# A nanobody against Prevotella scopos thioredoxin, one side chain at a time

The most distinctive residue at this site on Prevotella scopos thioredoxin was a helical lysine that met two loops of the starting nanobody at once. It had a second lysine beside it and a hydrophobic patch nearby. Nothing was assayed: all structures and effects on binding were computed predictions.

Target sequence: MSECFSKKHLGNPISDMMEFGNKNADIVITTFISLRCTHCRKVVNDVINLLTQFPKRFLWRVVIDGVYHPAMPEDVFAKINARQLNLLRLYHQDKKQCMKALRGWNIMRNNIKDAYLIAAYRHQLEMLQSKNISHYPHIWVNDYIFPKEYTIKDLLCMQDEIIQLR

Starting nanobody: QVQLQESGGGLVQPGGSLRLSCTASESIRSFDSMGWYRQISGKERELVARIKTYRGITDYSDSVKGRFTITRDNTKNTVYLQMNSLKRGDTAVYYCNAFRDNFIDDENIWGQGTQVTVSS

Backbone model:
Amino acid sequence: MSECFSKKHLGNPISDMMEFGNKNADIVITTFISLRCTHCRKVVNDVINLLTQFPKRFLWRVVIDGVYHPAMPEDVFAKINARQLNLLRLYHQDKKQCMKALRGWNIMRNNIKDAYLIAAYRHQLEMLQSKNISHYPHIWVNDYIFPKEYTIKDLLCMQDEIIQLR
Amino acid sequence: QVQLQESGGGLVQPGGSLRLSCTASESIRSFDSMGWYRQISGKERELVARIKTYRGITDYSDSVKGRFTITRDNTKNTVYLQMNSLKRGDTAVYYCNAFRDNFIDDENIWGQGTQVTVSS
């Protein structure tokens, strides 16, 4: 099996990412997605299917893009990002409900007033902007950028190589 | 396997205090919550106190509010239950619990239990 992982990601960690699956898994999939991106929906469904079939083998981390400017008032930020904030609220309340919302791509708006949650998401977006991601979805597998030529399902054929690269 | 090691139980007079400790074999930040349950003889195991990893939100049963305090130390991977103003009705085996909301199944990890006896 040919190996094509050649680029390590150099970005700083993003704090407080949503995580699903086995925290001790050897293969960590990080997806940077946009709710406006139709291909992101397919990637999310493929990852959820993978985690469902192999619940011990993968850890999935998710960061959802939103709208942020340094001068943006907090109330404007919360309104524009109402879907993302509601998903994060749901994640902290009940990960299973968060997973259902992601699987169905049914992420409802909610006027979130929790200042702590708003600040945490704002900080995530500040860090996300520093990574200069030009296209969504953007995918990391362990320390490497996942090549655009591959699909999430291809990870099943590449597990041993990914583990050995660690 | 995640392991929880409890300590601090024992015999105490009514009105006294005890502090229970529970140390996890991995980072307690990996759980969604940690807490204490108790089993009074002849009854079902019941929640006493819980602390969520997210923001340190605490939850107490009505029977212990104002008397018991749950805290955590992330650097020591330890959760504490400070039990003050103990009553005879607090006599039970106290179990540490670590909870992880697995998107398929919930993961509950239990300690071995430590006996707390309040007697005169």

Numbering runs sequentially along each chain, without an antibody scheme.

## The two lysines and the CDR2 contact

The first variant changed binder aspartate 32 to glycine in CDR1, where Asp32 had formed a salt bridge with that lysine, target Lys95. Predicted binding deteriorated sharply versus the starting design, which remained the current lead. No reliable pose emerged. Losing the charge pair was a likely cause, though glycine may also have loosened the loop.

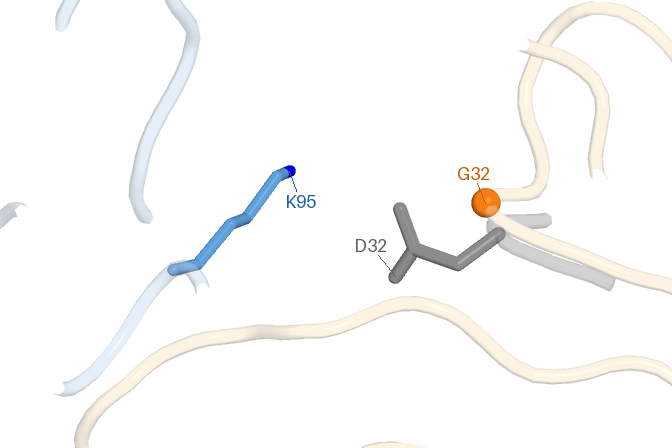
Aspartate 32 to glycine beside target Lys95, with the old side chain in gray, the new residue in orange and target residues in blue. Throughout, dashed lines are the polar contacts of just the one model drawn; the discussion ignores those that don't recur across predictions.

In CDR2, arginine 55 to glutamate replaced a residue that paired with target Asp114 and lay against Tyr116. For this variant, modelled affinity fell steeply relative to the current lead. The binder could not be placed with confidence, plausibly because an attraction to Asp114 had become a repulsion.

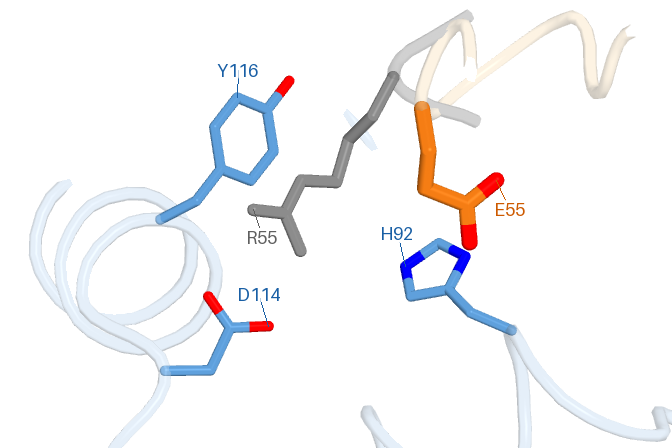
Arginine 55 to glutamate, overlaid on the earlier pose, with target His92, Asp114 and Tyr116.

Aspartate 106 to phenylalanine altered the CDR3 residue that made a salt bridge to target Lys96. This mutation was expected to weaken the complex greatly. It gave no dependable pose, and a neutral ring was presumably a poor substitute for a carboxylate facing lysine.

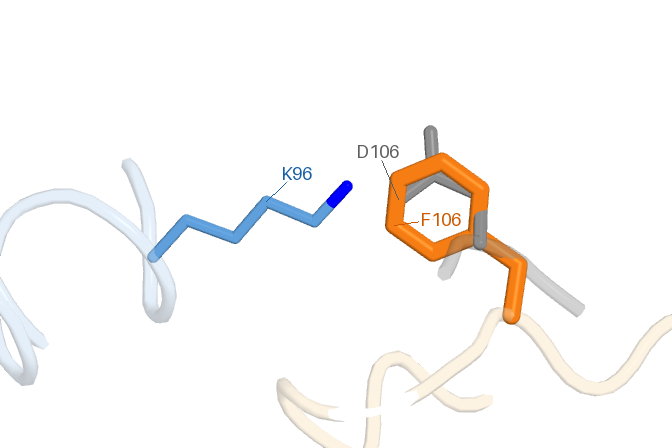
Aspartate 106 to phenylalanine beside target Lys96.

Arginine 55 to isoleucine put a branched hydrocarbon where the binder had contacted target Asp114 and Tyr116. The predicted outcome against the current lead was a large loss, with the pose left uncertain. Isoleucine could in principle rest against a tyrosine, but it had nothing to offer the aspartate.

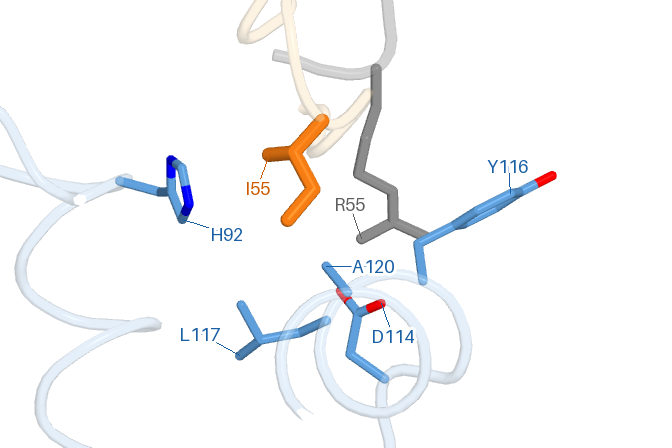
Arginine 55 to isoleucine among target His92, Asp114, Tyr116, Leu117 and Ala120.

Next came aspartate 101 to tyrosine in CDR3. Asp101 had touched target Lys95, hydrogen bonded to its backbone and formed a salt bridge with Lys96, while sitting near the like charge of target Asp94. Computed binding improved over the current lead, and the mutation was carried forward.

Tyr101 lay against both lysines, and binder Asp32 added packing against Lys95. A lysine has a long hydrocarbon stem that suits an aromatic ring. That contact, together with relief from the repulsion by Asp94, probably outweighed the lost salt bridge.

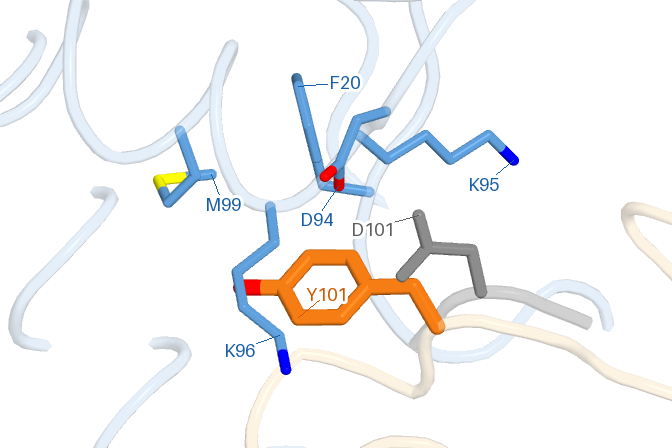
Aspartate 101 to tyrosine with target Phe20, Asp94, Lys95, Lys96 and Met99.

On the Tyr101 background, arginine 55 to leucine again replaced the partner of target Asp114 and Tyr116. Predicted affinity fell relative to the current lead. Leu55 settled against target Asp16, Leu117 and Ala120, and binder Tyr54 moved from Tyr116 to Asp16. Binder Arg29 gained a backbone hydrogen bond to target Lys23, and binder Lys52 reached target His92. The rearranged contacts apparently did not repay what arginine had supplied.

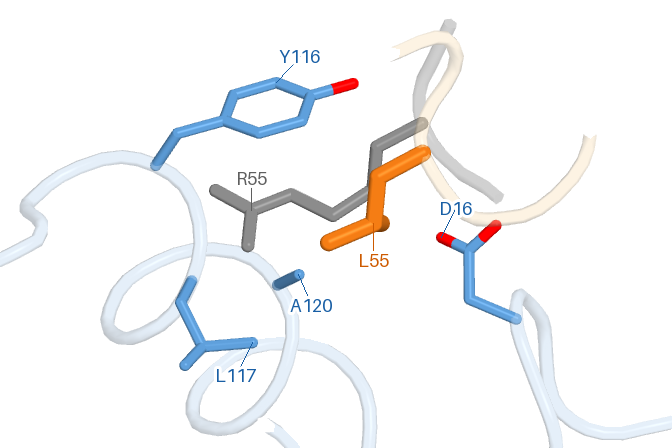
Arginine 55 to leucine, with the old binder overlaid on the new pose, near target Asp16, Tyr116, Leu117 and Ala120.

Aspartate 106 to tryptophan exchanged the binder's charge partner for target Lys96 for a large ring. It was expected to weaken the complex severely, and no convincing pose was found. With phenylalanine faring similarly, this position seemed to need the charge, a small side chain, or both.

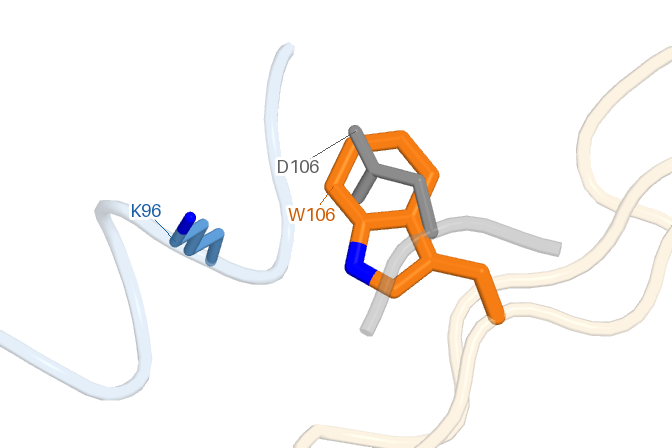
Aspartate 106 to tryptophan beside target Lys96.

## The middle of CDR3 and the Tyr116 flank

Phenylalanine 103 to glycine removed a CDR3 ring that had rested on the target's hydrophobic patch of Phe20, Ile48, Leu51, Thr52 and Met99. With the current lead as the comparison, the modelled outcome was a gain, so Gly103 was kept alongside Tyr101.

Glycine only grazed Phe20 and Met99. Binder Asp32 lost its packing against target Lys95, and binder Ile104 left target Pro55. In exchange, binder Tyr101 gained a backbone hydrogen bond to Lys95, and binder Asn102 met target Gly21 in a hydrogen bond between the two main chains. Removing the ring probably let the loop seat its backbone better, so a well-packed side chain may still have been holding its neighbors back.

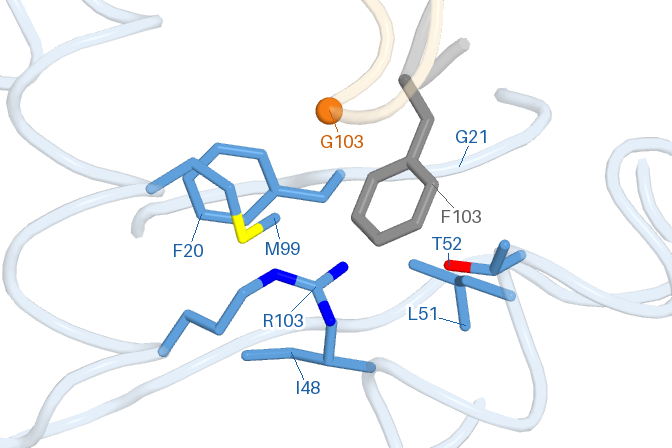
Phenylalanine 103 to glycine with target Phe20, Gly21, Ile48, Leu51, Thr52 and Met99.

Arginine 55 to serine put a small polar group in place of the binder's contact with target Asp114 and Tyr116. Predicted binding deteriorated versus the current lead. Ser55 made no lasting contact, probably for lack of reach, and binder Tyr101 lost its backbone hydrogen bond. A new salt bridge from binder Arg29 to target Asp16 and renewed packing of binder Asp32 against target Lys95 did not appear to compensate.

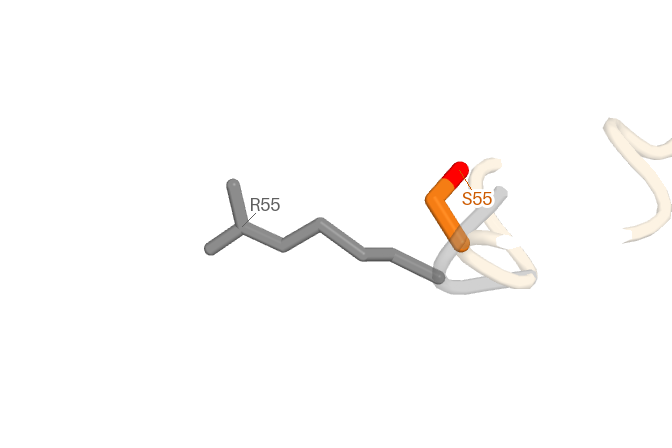
Arginine 55 to serine, with the old binder overlaid on the new pose and no target residue near enough to draw.

Tyrosine 101 to arginine changed the binder residue that lay against target Lys95 and Lys96 and shared a backbone hydrogen bond with the former. For this variant, computed affinity fell far below that of the current lead. There was no trustworthy pose, but a positive charge beside two lysines was the obvious suspect.

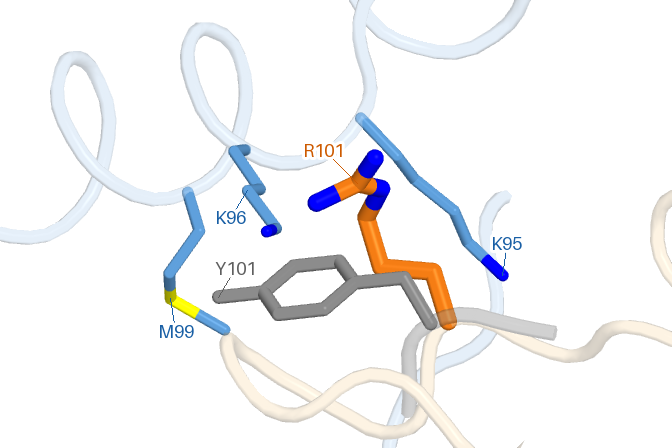
Tyrosine 101 to arginine, overlaid on the earlier pose, with target Lys95, Lys96 and Met99.

Asparagine 102 to glycine trimmed the CDR3 residue that touched target Gly21 and bonded to it backbone to backbone. The mutation was expected to weaken the complex greatly, and the binder's placement became uncertain. Glycine has the same backbone bonding groups, so the asparagine side chain may have helped hold them in position.

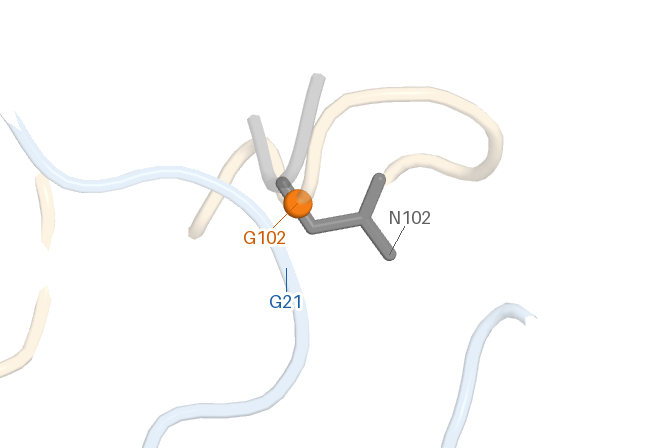
Asparagine 102 to glycine beside target Gly21.

Arginine 55 to isoleucine then came up again, replacing the contact with target Asp114 and Tyr116 in a binder that now carried Tyr101 and Gly103. The predicted result against the current lead was a heavy loss, without a settled pose. The CDR3 changes apparently had not made the arginine dispensable.

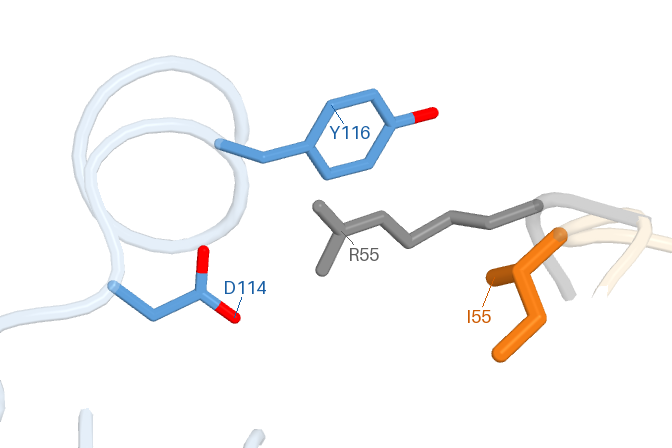
Arginine 55 to isoleucine, overlaid on the earlier pose, with target Asp114 and Tyr116.

Next door in CDR2, tyrosine 54 to aspartate replaced a ring that leaned on target His92 and Tyr116. Modelled binding deteriorated badly versus the current lead, and no pose could be trusted. Aspartate likely gave up the aromatic packing while bringing a negative charge near target Asp114.

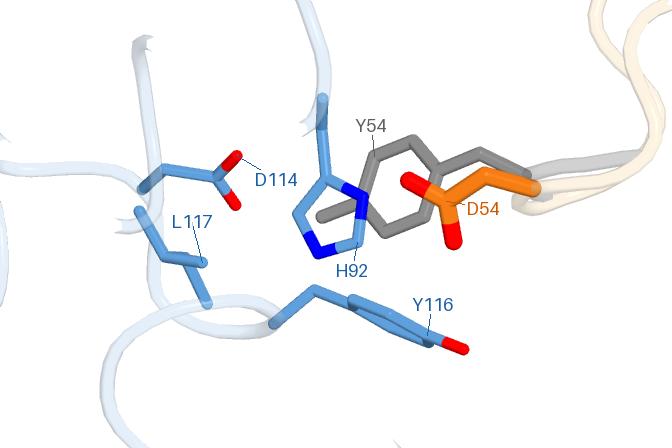
Tyrosine 54 to aspartate, overlaid on the earlier pose, with target His92, Asp114, Tyr116 and Leu117.

Glycine 103 to arginine added a long, charged side chain where the binder had only brushed target Phe20 and Met99. Predicted affinity dropped steeply relative to the current lead, with no clear docking arrangement. The bulk may have unseated the loop, and the charge was probably ill suited to a hydrophobic patch near the target's own Arg103.

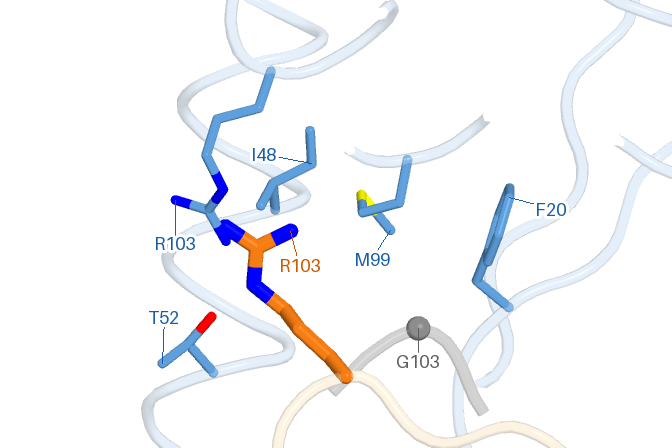
Binder glycine 103 to arginine, overlaid on the earlier pose, with target Phe20, Ile48, Thr52, Met99 and Arg103.

## Around the target loop at Gly21

In CDR1, glutamate 26 to serine shortened a residue that had hydrogen bonded to target Asn24. This mutation was expected to strengthen the complex, and it joined Tyr101 and Gly103 in the current lead.

Ser26 had no consistent contact with the target. Binder Arg100 gained a hydrogen bond to the backbone of target Gly21, although it also came close to the like charge of target Lys95. The benefit may have come indirectly through CDR3, but the contacts did not fully explain it.

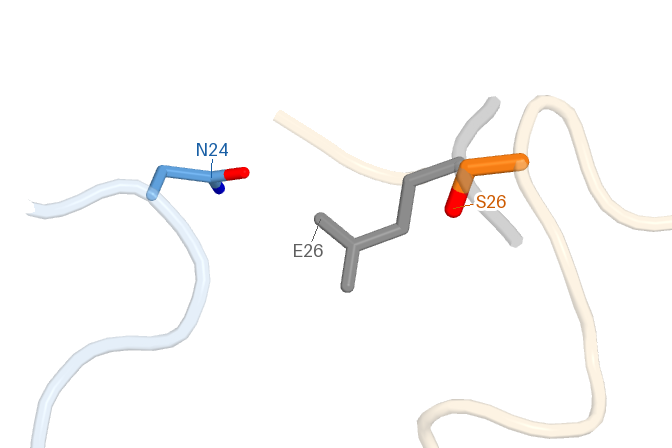
Glutamate 26 to serine beside target Asn24.

Glycine 103 to phenylalanine restored the binder's original ring at a position that now skimmed target Phe20, Met99 and Arg103. The computed outcome, compared with the current lead, was a large loss.

The ring recovered its hydrophobic patch, binder Asp32 and Ile104 regained their earlier packing, and binder Lys52 bonded to the backbone of target Gln93. Binder Arg100, however, lost its bond to target Gly21 and its packing against Lys23, and moved away from Lys95. As with the other changes at 103, how the loop sat seemed to matter more than filling the patch.

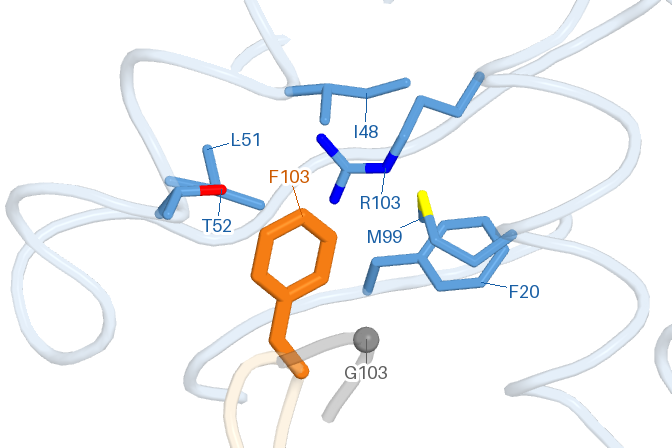
Binder glycine 103 to phenylalanine with target Phe20, Ile48, Leu51, Thr52, Met99 and Arg103.

Asparagine 102 to methionine gave the binder's backbone partner of target Gly21 a longer, nonpolar side chain. Predicted binding deteriorated sharply versus the current lead.

Met102 kept the backbone bond and also touched target Asn22, while binder Asp32 and Lys52 gained the same contacts as in the preceding variant. Binder Arg100 again let go of target Gly21 and Lys23. Taken with the glycine result, this suggested that asparagine supported a particular loop shape that the backbone bond alone could not secure.

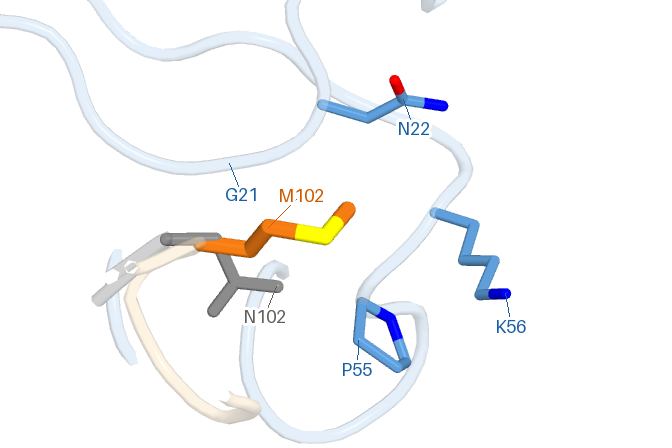
Asparagine 102 to methionine with target Gly21, Asn22, Pro55 and Lys56.

## CDR2 opposite Asp114

Arginine 55 to tyrosine placed a polar aromatic where the binder had a salt bridge to target Asp114 and packing against Tyr116. For this variant, modelled affinity fell a long way relative to the current lead. Tyr55 touched target Gln93 and Asp114 and hydrogen bonded to the latter, but did not pack against Tyr116. A neutral hydrogen bond was apparently no match for arginine's combination of charge and packing.

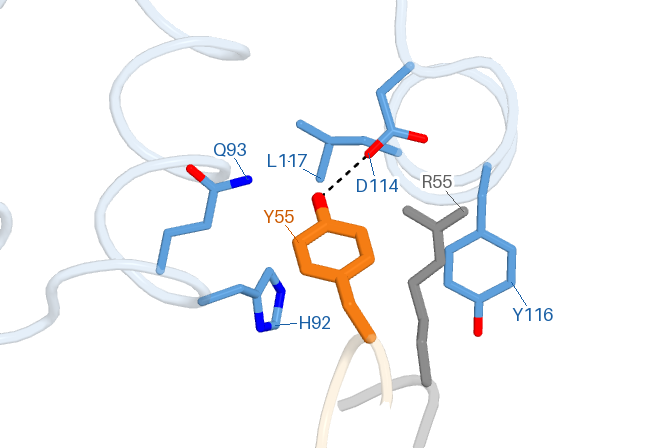
Arginine 55 to tyrosine with target His92, Gln93, Asp114, Tyr116 and Leu117.

## The interface as a whole

The best design combined aspartate 101 to tyrosine, phenylalanine 103 to glycine and glutamate 26 to serine. It was predicted to bind far better than the starting nanobody, with a confidently modelled interface.

Final nanobody: QVQLQESGGGLVQPGGSLRLSCTASSSIRSFDSMGWYRQISGKERELVARIKTYRGITDYSDSVKGRFTITRDNTKNTVYLQMNSLKRGDTAVYYCNAFRYNGIDDENIWGQGTQVTVSS

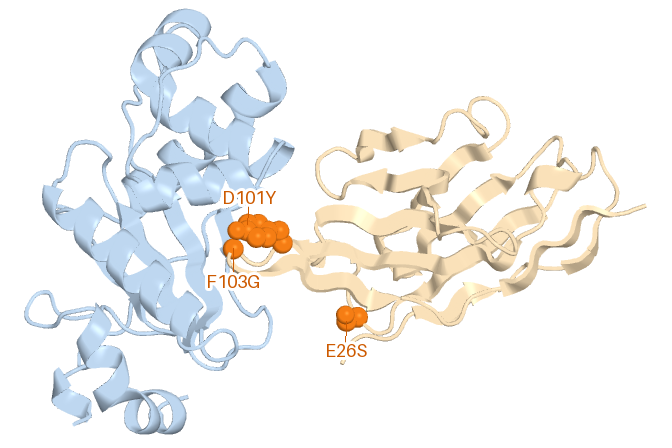
The whole final complex, with the target in pale blue, the binder in pale orange and side chains that differ from the start as orange spheres.

The predictions favored a binder that met target Lys95 and Lys96 with acids at positions 32 and 106 and laid a tyrosine against both from position 101. In CDR2 they favored an aromatic ring at 54 against target His92 and Tyr116, and arginine at 55 to reach Asp114. Every replacement tried at 55 lowered predicted binding, though the contacts did not explain why leucine and serine cost less than the others.

Along the target's Gly21 loop, the preferred binder had Arg100 and Asn102 bonding to the target backbone, glycine at 103, Ile104 against target Leu51 and Thr52, and serine rather than glutamate at 26. Positions 100 and 104 were never mutated, so their roles rested on contacts alone. The predictions argued against giving up any of the final salt bridges, placing an acid at 54 or a positive charge at 101, swapping Asn102 for glycine or methionine, and putting a bulky side chain at 103.